# Editing a minibinder against Litoribrevibacter flavodoxin

Target, flavodoxin from Litoribrevibacter: MANITVVYGSVRGNAKTVAETATQLLNTLGHKAELVENPTAALLQSPEMDALLICTSTTGQGDIPQNLVGLYIDIQDKFPMMTNKKAGIIALGDSSYPNFCGAGEKFEELMYELQCGSVSRVTVDATETTQPMADAEPWLKEWATTL

Starting binder: QWEDEEGWPEDDAAMLRIIRAQLRALEASGDEDDEEVQEIVDFLLSIYDYIRDRNEPARRARRERLLAEQQ

Modelled complex:
């Protein structure tokens, strides 16, 4: 059983639905997962948080959705070290755009900088599915066994 | 001003303070579906990342210090 914080960034709400469903699945699998709307650097450093799951879409320019920008700059300004904690990333993108997973890649790089013990990312291509959580679910179940 | 920006060129520190404030204000606006706002965010982030990257040696030293304090 792990204490998991789930956060999301979305232009059109897609990542929020994925994050909500992922939170429910992780709790069903026996973890303690909580969806947090306005995460802070202090939360990432909490001794009660074992893992962070980031569900994010990418803008058409390959950048971070507006509602995750605060966490992005917090991480870089405050270096909330997550030493030996685990990070997972569900990156939602549309492969018809260049750099369609850029937000996920940026957070992946940051998780390594924060000394996470493991970092894992799955990419879900919106051009190939209308059910993005169904595509992410096998990865999420496997990721949950590593917690 | 900020202790964790000590040793940075003053212009870089001042610019980041301005950019952080602008990004926070845009995040707080709640206009998540506004593509024009997102374009402004993307532009500000590009400048933020540039200034951050050119100060990487100081940033790396600070990260190493914080990591040592956890041990």
């Amino acid at each position: 059983m792990a204490n998991i914080t789930v956060v999301y960034g979305s232009v059109r709400g897609n990542a929020k639905t994925v994050a909500e469903t992922a939170t429910q699945l992780l709790n069903t699998l026996g973890h303690k997962a909580e969806l947090v709307e306005n995460p802070t650097a202090a939360l990432l450093q909490s001794p009660e948080m074992d893992a962070l799951l980031i569900c994010t879409s990418t803008t058409g320019q390959g950048d971070i959705p507006q509602n995750l920008v605060g966490l992005y700059i917090d991480i870089q300004d405050k270096f909330p070290m997550m030493t030996n904690k685990k990070a997972g990333i569900i990156a939602l993108g549309d492969s018809s755009y260049p750099n369609f997973c850029g937000a996920g890649e940026k957070f992946e790089e940051l998780m390594y900088e924060l000394q996470c013990g493991s970092v894992s990312r799955v990419t879900v291509d919106a051009t190939e599915t209308t059910q993005p959580m169904a595509d992410a679910e096998p990865w999420l179940k496997e990721w949950a066994t590593t917690l | 001003q900020w202790e964790d920006e000590e040793g940075w060129p003053e212009d870089d520190a001042a610019m980041l303070r301005i950019i952080r404030a602008q990004l926070r204000a845009l995040e707080a606006s709640g206009d998540e579906d506004d593509e024009e706002v997102q374009e402004i965010v993307d532009f500000l982030l590009s400048i933020y990342d540039y200034i951050r990257d050119r100060n990487e040696p100081a940033r790396r030293a600070r990260r190493e210090r914080l990591l040592a304090e956890q041990q």

All structures and binding changes here come from computed predictions of each variant's interface, not from measurements.

## Step 1: R20Y/D33F/L67T

Binder R20, in helix 1, lies against target I73 and forms a salt bridge with D77. The binder's loop residue D33 grazes target V11 and R12, and its L67, in helix 2, contacts target Q115. What would you expect from R20Y/D33F/L67T?

Prediction: Much weaker binding, so the starting design remains the current lead. The binder can no longer be placed with confidence. Losing the positive charge beside target D77 may contribute, but no edit is isolated.

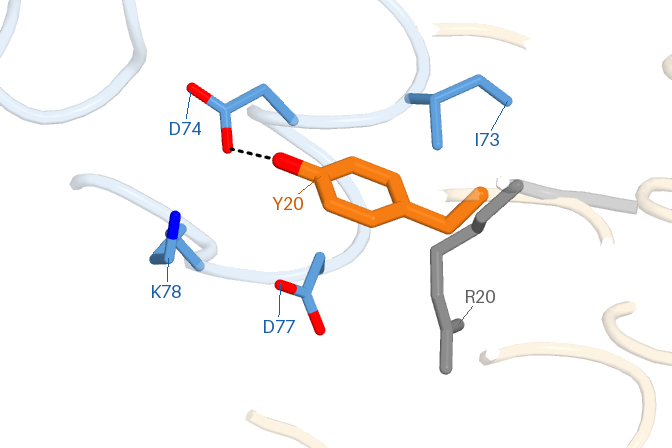
R20Y near target I73, D74, D77 and K78, with the old side chain gray, the new one orange and target residues blue. Dashes in these pictures mark polar contacts in a single prediction; the description keeps to bonds found in a majority of the models.

## Step 2: L23Y/Q38M

Binder L23, in helix 1, rests on target V69 and I73. Binder Q38, in helix 2, sits against target T59 and P65 and hydrogen-bonds to the backbone of I64 and Q66. Does L23Y/Q38M outperform the current lead?

Prediction: No, it falls far behind and is dropped. No reliable bound arrangement emerges. Tyrosine may be too bulky for the leucine's place, and methionine cannot reproduce glutamine's hydrogen bonds; either could be responsible.

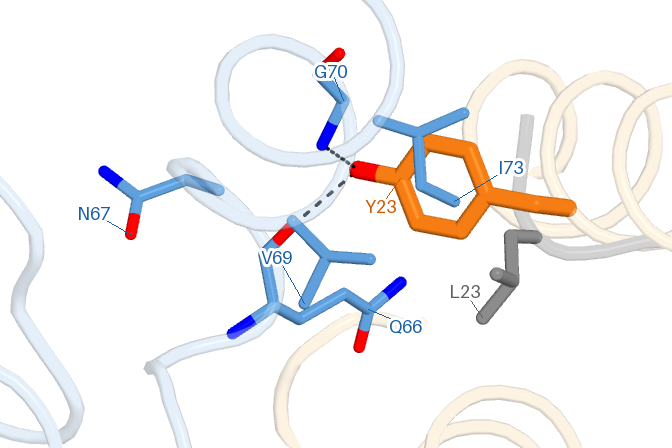
L23Y beside target Q66, V69, G70 and I73.

## Step 3: E35D

Binder E35, in helix 2, forms a salt bridge with target R12. Would you regret ordering E35D?

Prediction: Not really; binding is about unchanged, and the lead stays. The shorter acid still reaches target R12, which probably explains the tolerance.

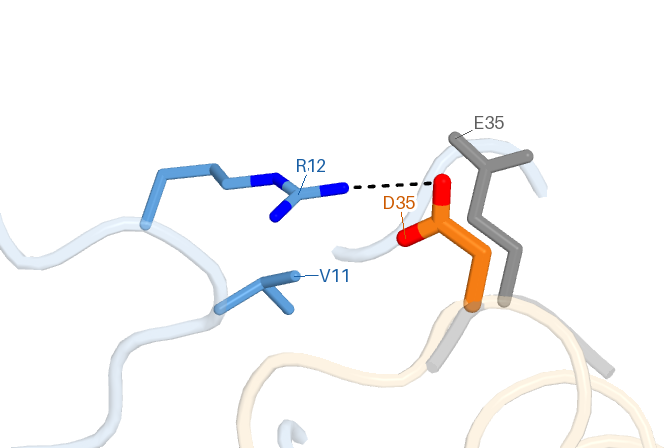
E35D near target V11 and R12.

## Step 4: R20K/E27S

Binder R20 contacts target I73 and pairs with D77. Further along helix 1, binder E27 lies on target V69 and hydrogen-bonds to the backbone of G70. How should R20K/E27S affect predicted binding?

Prediction: Expect stronger binding. This variant becomes the current lead. K20 preserves the arginine's contacts, while S27 hydrogen-bonds to the backbone of target Q66 as well as G70. Binder R24 also switches its salt bridge from target D74 to D77. A small hydroxyl side chain may fit the target backbone better than a long acid, though neither edit is tested alone.

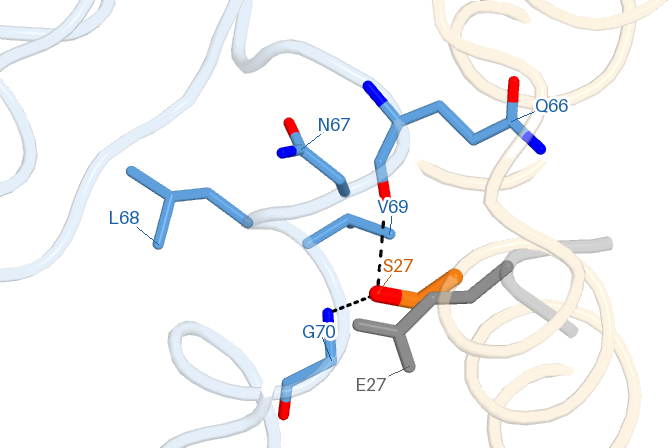
E27S against target Q66, N67, V69 and G70.

## Step 5: R24M/L45I/D49N

Binder R24, in helix 1, touches target I73 and pairs with D77. In helix 2, binder L45 contacts target D63, V69 and Y72, while binder D49 bridges to target K106 but sits near the like-charged D63. Is it fair to say that R24M/L45I/D49N beats the current lead?

Prediction: No, it does far worse and is discarded. M24 lies on target G70 and I73, I45 keeps only V69, and N49 just brushes Y72 and Q76. The lost charge pairing and thinner packing could both matter, but their shares cannot be separated.

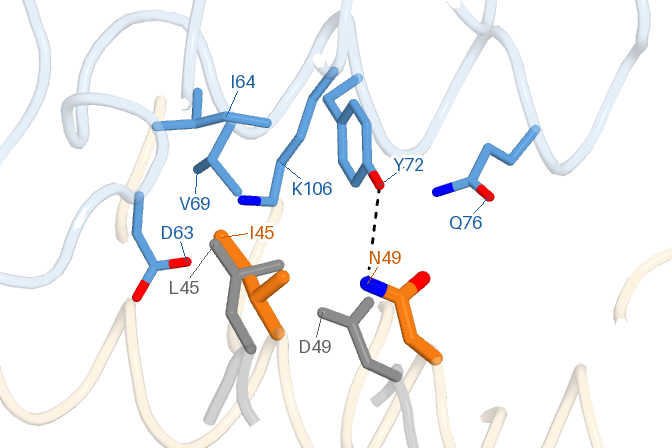
L45I and D49N near target D63, V69, Y72, Q76 and K106.

## Step 6: I47G

Binder I47, in helix 2, has no persistent contact with the target. Is I47G an order you would regret?

Prediction: Probably not; binding holds about level, and the lead is kept. G47 makes no lasting contact either, so there is apparently little to lose at the interface. Glycine can destabilize helices, however, so it is not necessarily harmless to the fold.

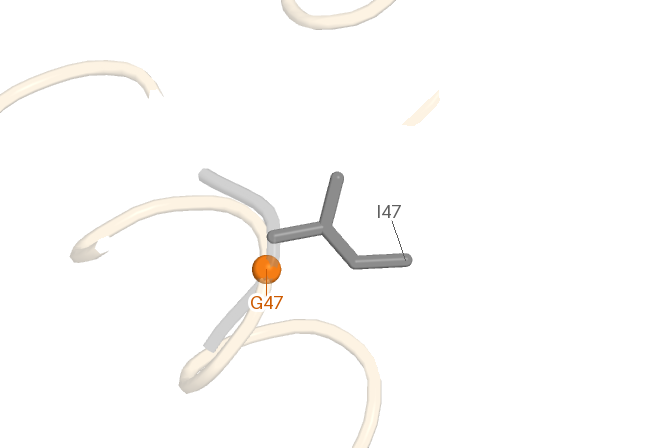
I47G, with no target residue close enough to draw.

## Step 7: R63I

Binder R63, late in helix 2, leans on target F79 and forms a salt bridge with E113. What do you expect if R63I is applied?

Prediction: Roughly unchanged binding, so the edit is not adopted. I63 keeps the contact with target F79 and gives up the salt bridge, suggesting that this charge pair is dispensable. Elsewhere, binder W2 gains contacts while several hydrogen bonds from helix 2 disappear.

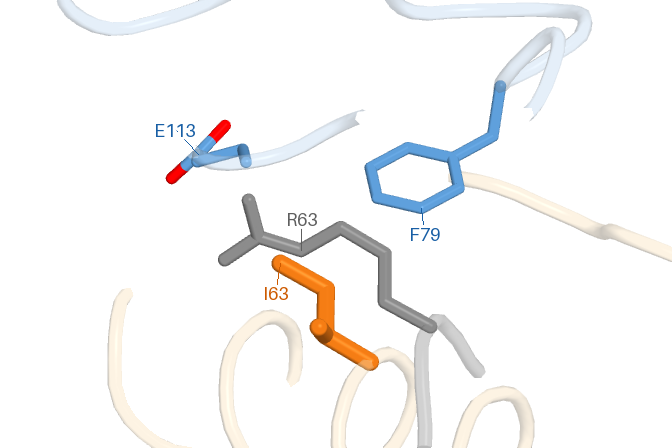
R63I beside target F79 and E113.

## Step 8: R63Q

The current lead still has R63 against target F79 and paired with E113. Does R63Q outperform it?

Prediction: Yes, it binds better and becomes the current lead. Q63 touches target F79 without the salt bridge, just as isoleucine does, and the hydrogen bonds from binder R52 to target Y72 and binder R59 to target Q76 are lost. The contacts do not explain glutamine's advantage.

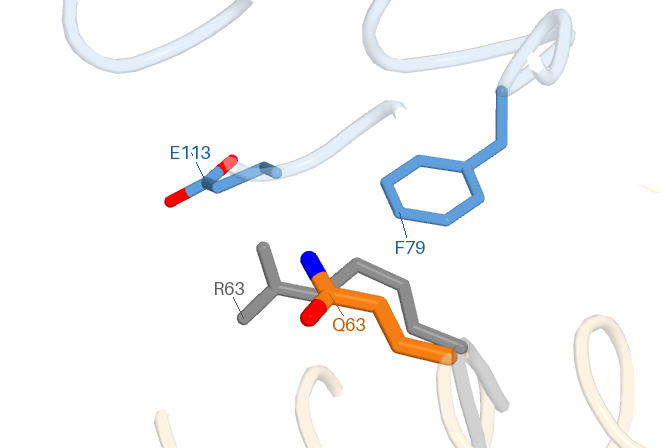
R63Q beside target F79 and E113.

## Step 9: E35D

In this lead, binder E35 still pairs with target R12. Would ordering E35D now be cause for regret?

Prediction: Not really; binding is much the same, and the lead stands. D35 retains the salt bridge, so side-chain length seems to matter little here.

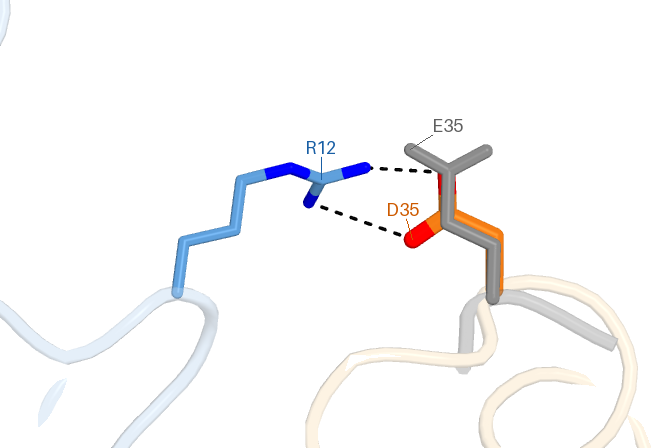
E35D facing target R12.

## Step 10: D4P/E35D

Binder D4, in the opening loop, touches target Q76 and D77 and hydrogen-bonds through its backbone to D77, despite their like charges. Binder E35 pairs with target R12. What should D4P/E35D do?

Prediction: Expect similar binding; neither edit is kept. P4 still touches target D77, and D35 holds the salt bridge. Relief from charge repulsion may be offset by the lost hydrogen bond, or both may be minor.

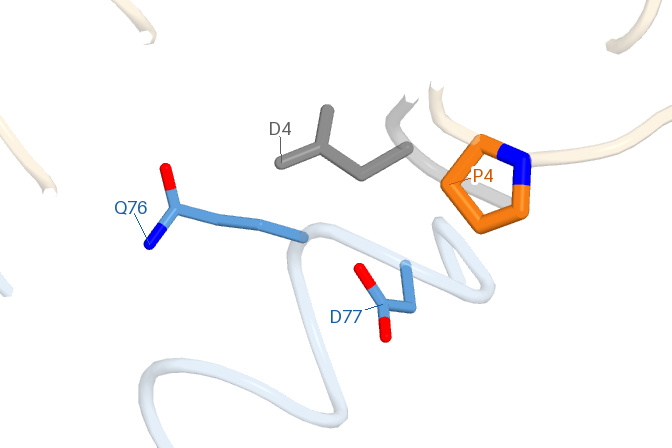
D4P near target Q76 and D77.

## Step 11: W2F

Binder W2, in the same loop, only skims target D77. Can W2F be said to beat the current lead?

Prediction: No, the two are on par, and the lead is unchanged. F2 is just as loosely engaged, so ring size probably has little influence.

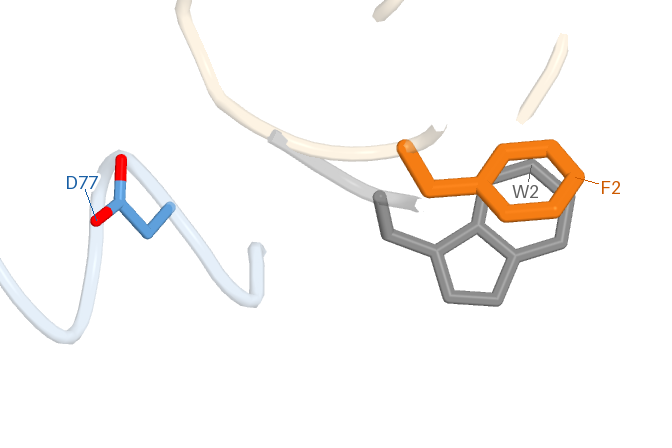
W2F near target D77.

## Step 12: D33G/E35D/L67A

Binder D33 lightly touches target V11, R12 and G13, and binder E35 pairs with target R12. Binder L67 rests on target M81 and Q115. Might you regret ordering D33G/E35D/L67A?

Prediction: Not especially; binding barely moves, and the lead is retained. G33 grazes target V11, D35 keeps the bridge, and A67 contacts M81 alone. Binder Q70 adds hydrogen bonds to target Q45 and the F79 backbone. Neither position 33 nor 67 appears to need its original side chain.

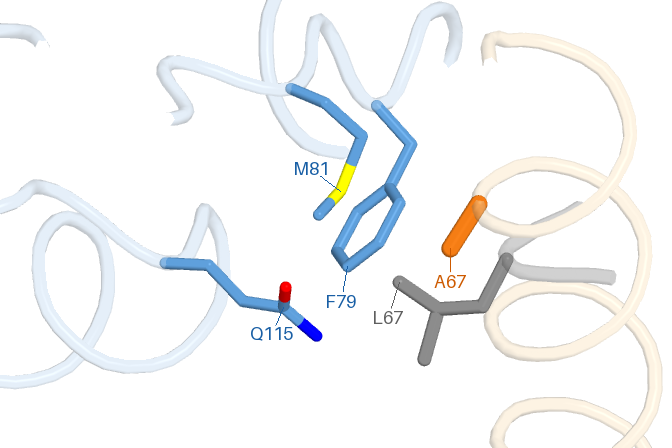
L67A near target F79, M81 and Q115.

## Step 13: E32T/D49Y/L67V

The binder's loop residue E32 brushes target Q66. Binder D49 pairs with target K106 close to the acidic D63, and binder L67 lies on target M81 and Q115. What would you expect of E32T/D49Y/L67V?

Prediction: Stronger binding, and all three edits enter the current lead. Y49 hydrogen-bonds to target D63 and lies against both D63 and K106. V67 contacts target F79 and M81, while T32 only grazes V11 and Q66. Tyrosine plausibly helps by replacing repulsion with a hydrogen bond and packing, which the neutral asparagine of step 5 does not supply. Still, the gain belongs to the combination.

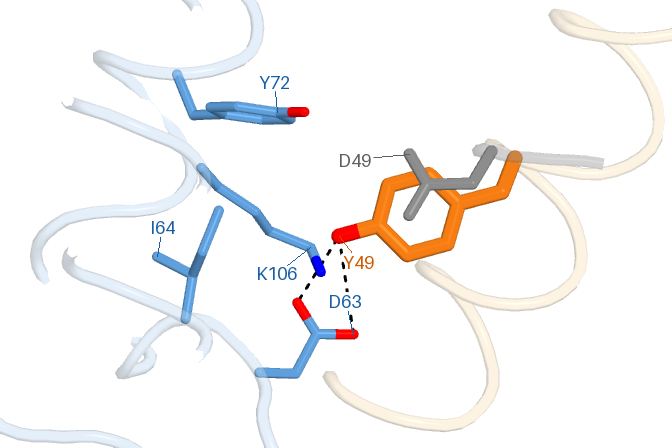
D49Y among target D63, I64, Y72 and K106.

## Step 14: D4P/E35D/V37L

Binder D4 touches the like-charged target D77, and binder E35 pairs with target R12. Binder V37, in helix 2, makes slight contact with target Q66. Does D4P/E35D/V37L come out ahead of the current lead?

Prediction: No, it performs about equally and is set aside. P4 stays against target D77 and L37 remains marginal. Here D35 has no stable target contact, which suggests that the R12 bridge contributes little.

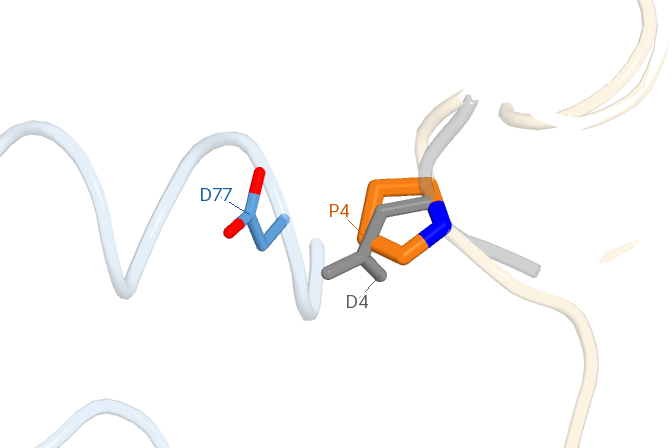
D4P beside target D77.

## Step 15: P9S/L16M/E35D

Binder P9, in the opening loop, and L16, in helix 1, make no sustained target contact. Binder E35 pairs with target R12. Is P9S/L16M/E35D an order to regret?

Prediction: Not really; binding is comparable, and the lead stays. S9 and M16 remain off the interface and D35 keeps the bridge, so the target probably meets much the same surface.

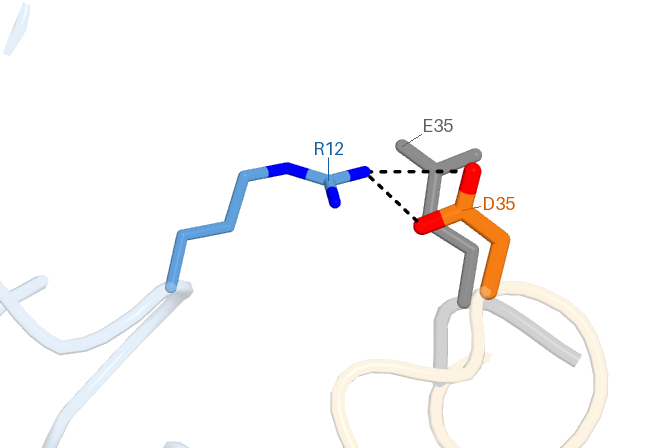
E35D next to target R12.

## Step 16: D4P

Binder D4 places its negative charge against target D77. What do you expect from D4P alone?

Prediction: About the same binding, so D4 is retained. P4 touches target D77 without the repulsion, and binder D33 gains a hydrogen bond to the backbone of target R12. The like charges evidently cost little, perhaps because a loop can adjust.

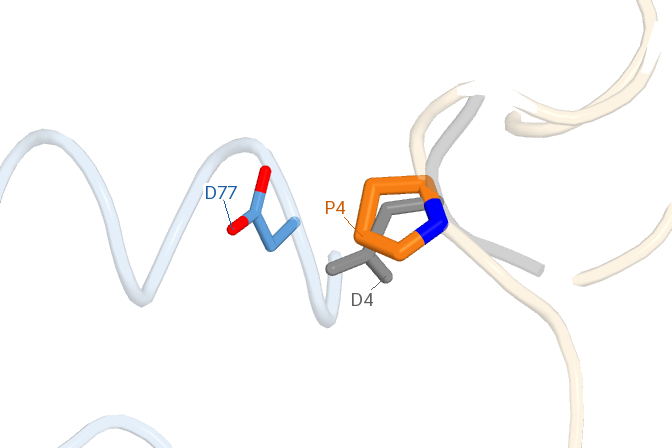
D4P against target D77.

## Step 17: E35D

Binder E35 forms its usual salt bridge with target R12. Does E35D alone improve on the current lead?

Prediction: No, performance is level, and E35 stays. D35 makes the same bridge, so the two acids look interchangeable.

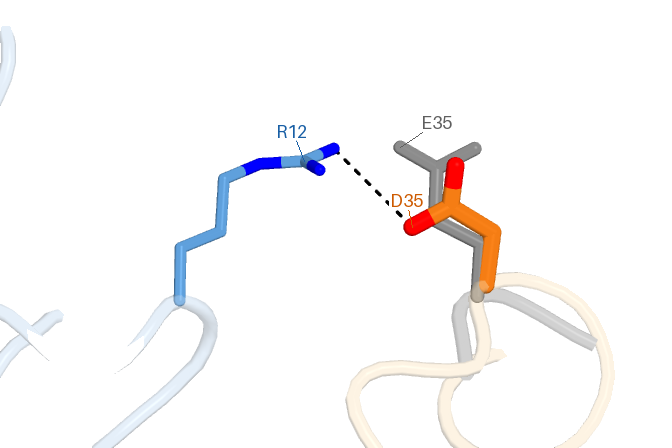
E35D alongside target R12.

## Step 18: E3S/P57D

Neither binder E3, in the opening loop, nor binder P57, in helix 2, touches the target consistently. Would you be sorry to have ordered E3S/P57D?

Prediction: Probably not; binding is essentially unchanged, and the lead holds. S3 and D57 also lack regular contact, the likely reason they make little difference.

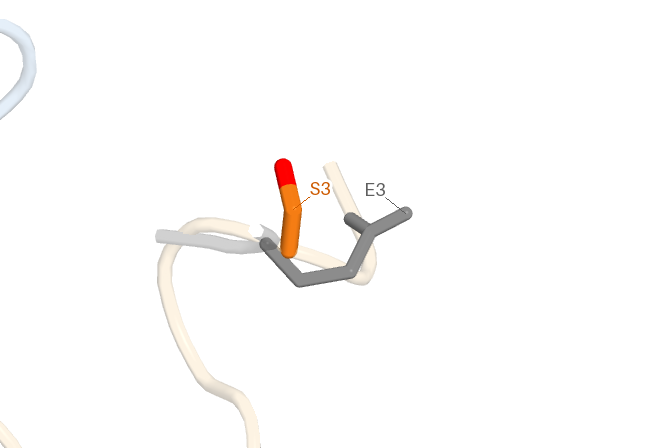
E3S, with no target residue near enough to show.

## Step 19: L45H

Binder L45, in helix 2, sits against target D63 and V69. What would you expect from L45H?

Prediction: Weaker binding, so leucine stays. H45 hydrogen-bonds to target D63 and touches D63, I64, V69 and Y72, while binder R52 loses its hydrogen bond to target Y72. More contact need not mean a better fit: burying a polar ring against this partly hydrophobic patch may cost more than it returns.

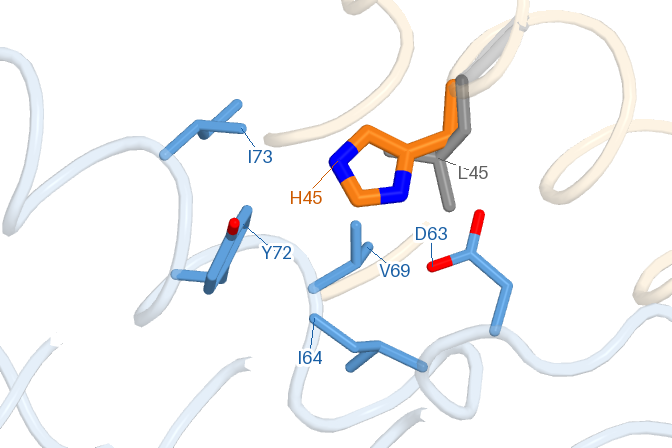
L45H among target D63, I64, V69, Y72 and I73.

## What this target wants from a binder

The best design is the lead from step 13, carrying R20K/E27S/E32T/D49Y/R63Q/L67V. It has a confidently modelled interface and is predicted to bind far better than the start.

Final binder: QWEDEEGWPEDDAAMLRIIKAQLRALSASGDTDDEEVQEIVDFLLSIYYYIRDRNEPARRARQERLVAEQQ

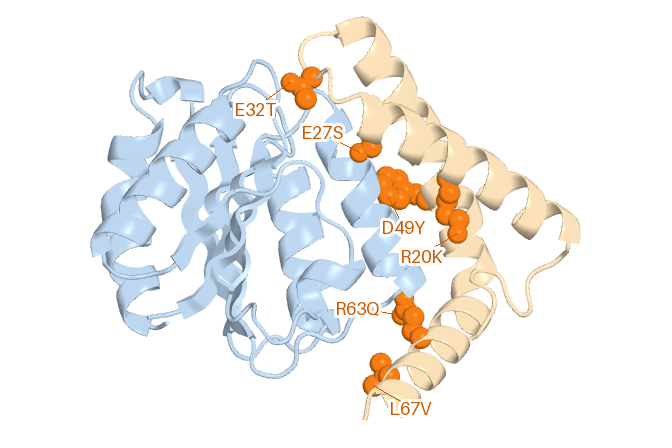
The whole final complex, with the target pale blue, the binder pale orange and side chains that differ from the start as orange spheres.

The predictions favor a hydrophobic center, with binder L23 and L45 on target V69, and binder L23 and Y48 on target I73. Around it, they favor positive binder side chains at 20 and 24 for target D77, a small hydroxyl at 27 for the backbone of target Q66, N67 and G70, and glutamine at 38 for the backbone of target I64 and Q66.

Further along helix 2, the preferred design sets Y49 against target D63 and K106, R52 against target Y72 and Q76, and Q63 and V67 against target F79. Of the adopted edits, only R63Q is shown to help the prediction on its own.

The predictions argue against histidine at binder position 45. They also suggest caution with isoleucine there, tyrosine at 20 or 23, and methionine at 24 or 38, although these fare poorly only in combinations and are never tested singly. Shortening the acid at 35, or making the tested changes in the opening loop and away from the interface, offers no predicted gain.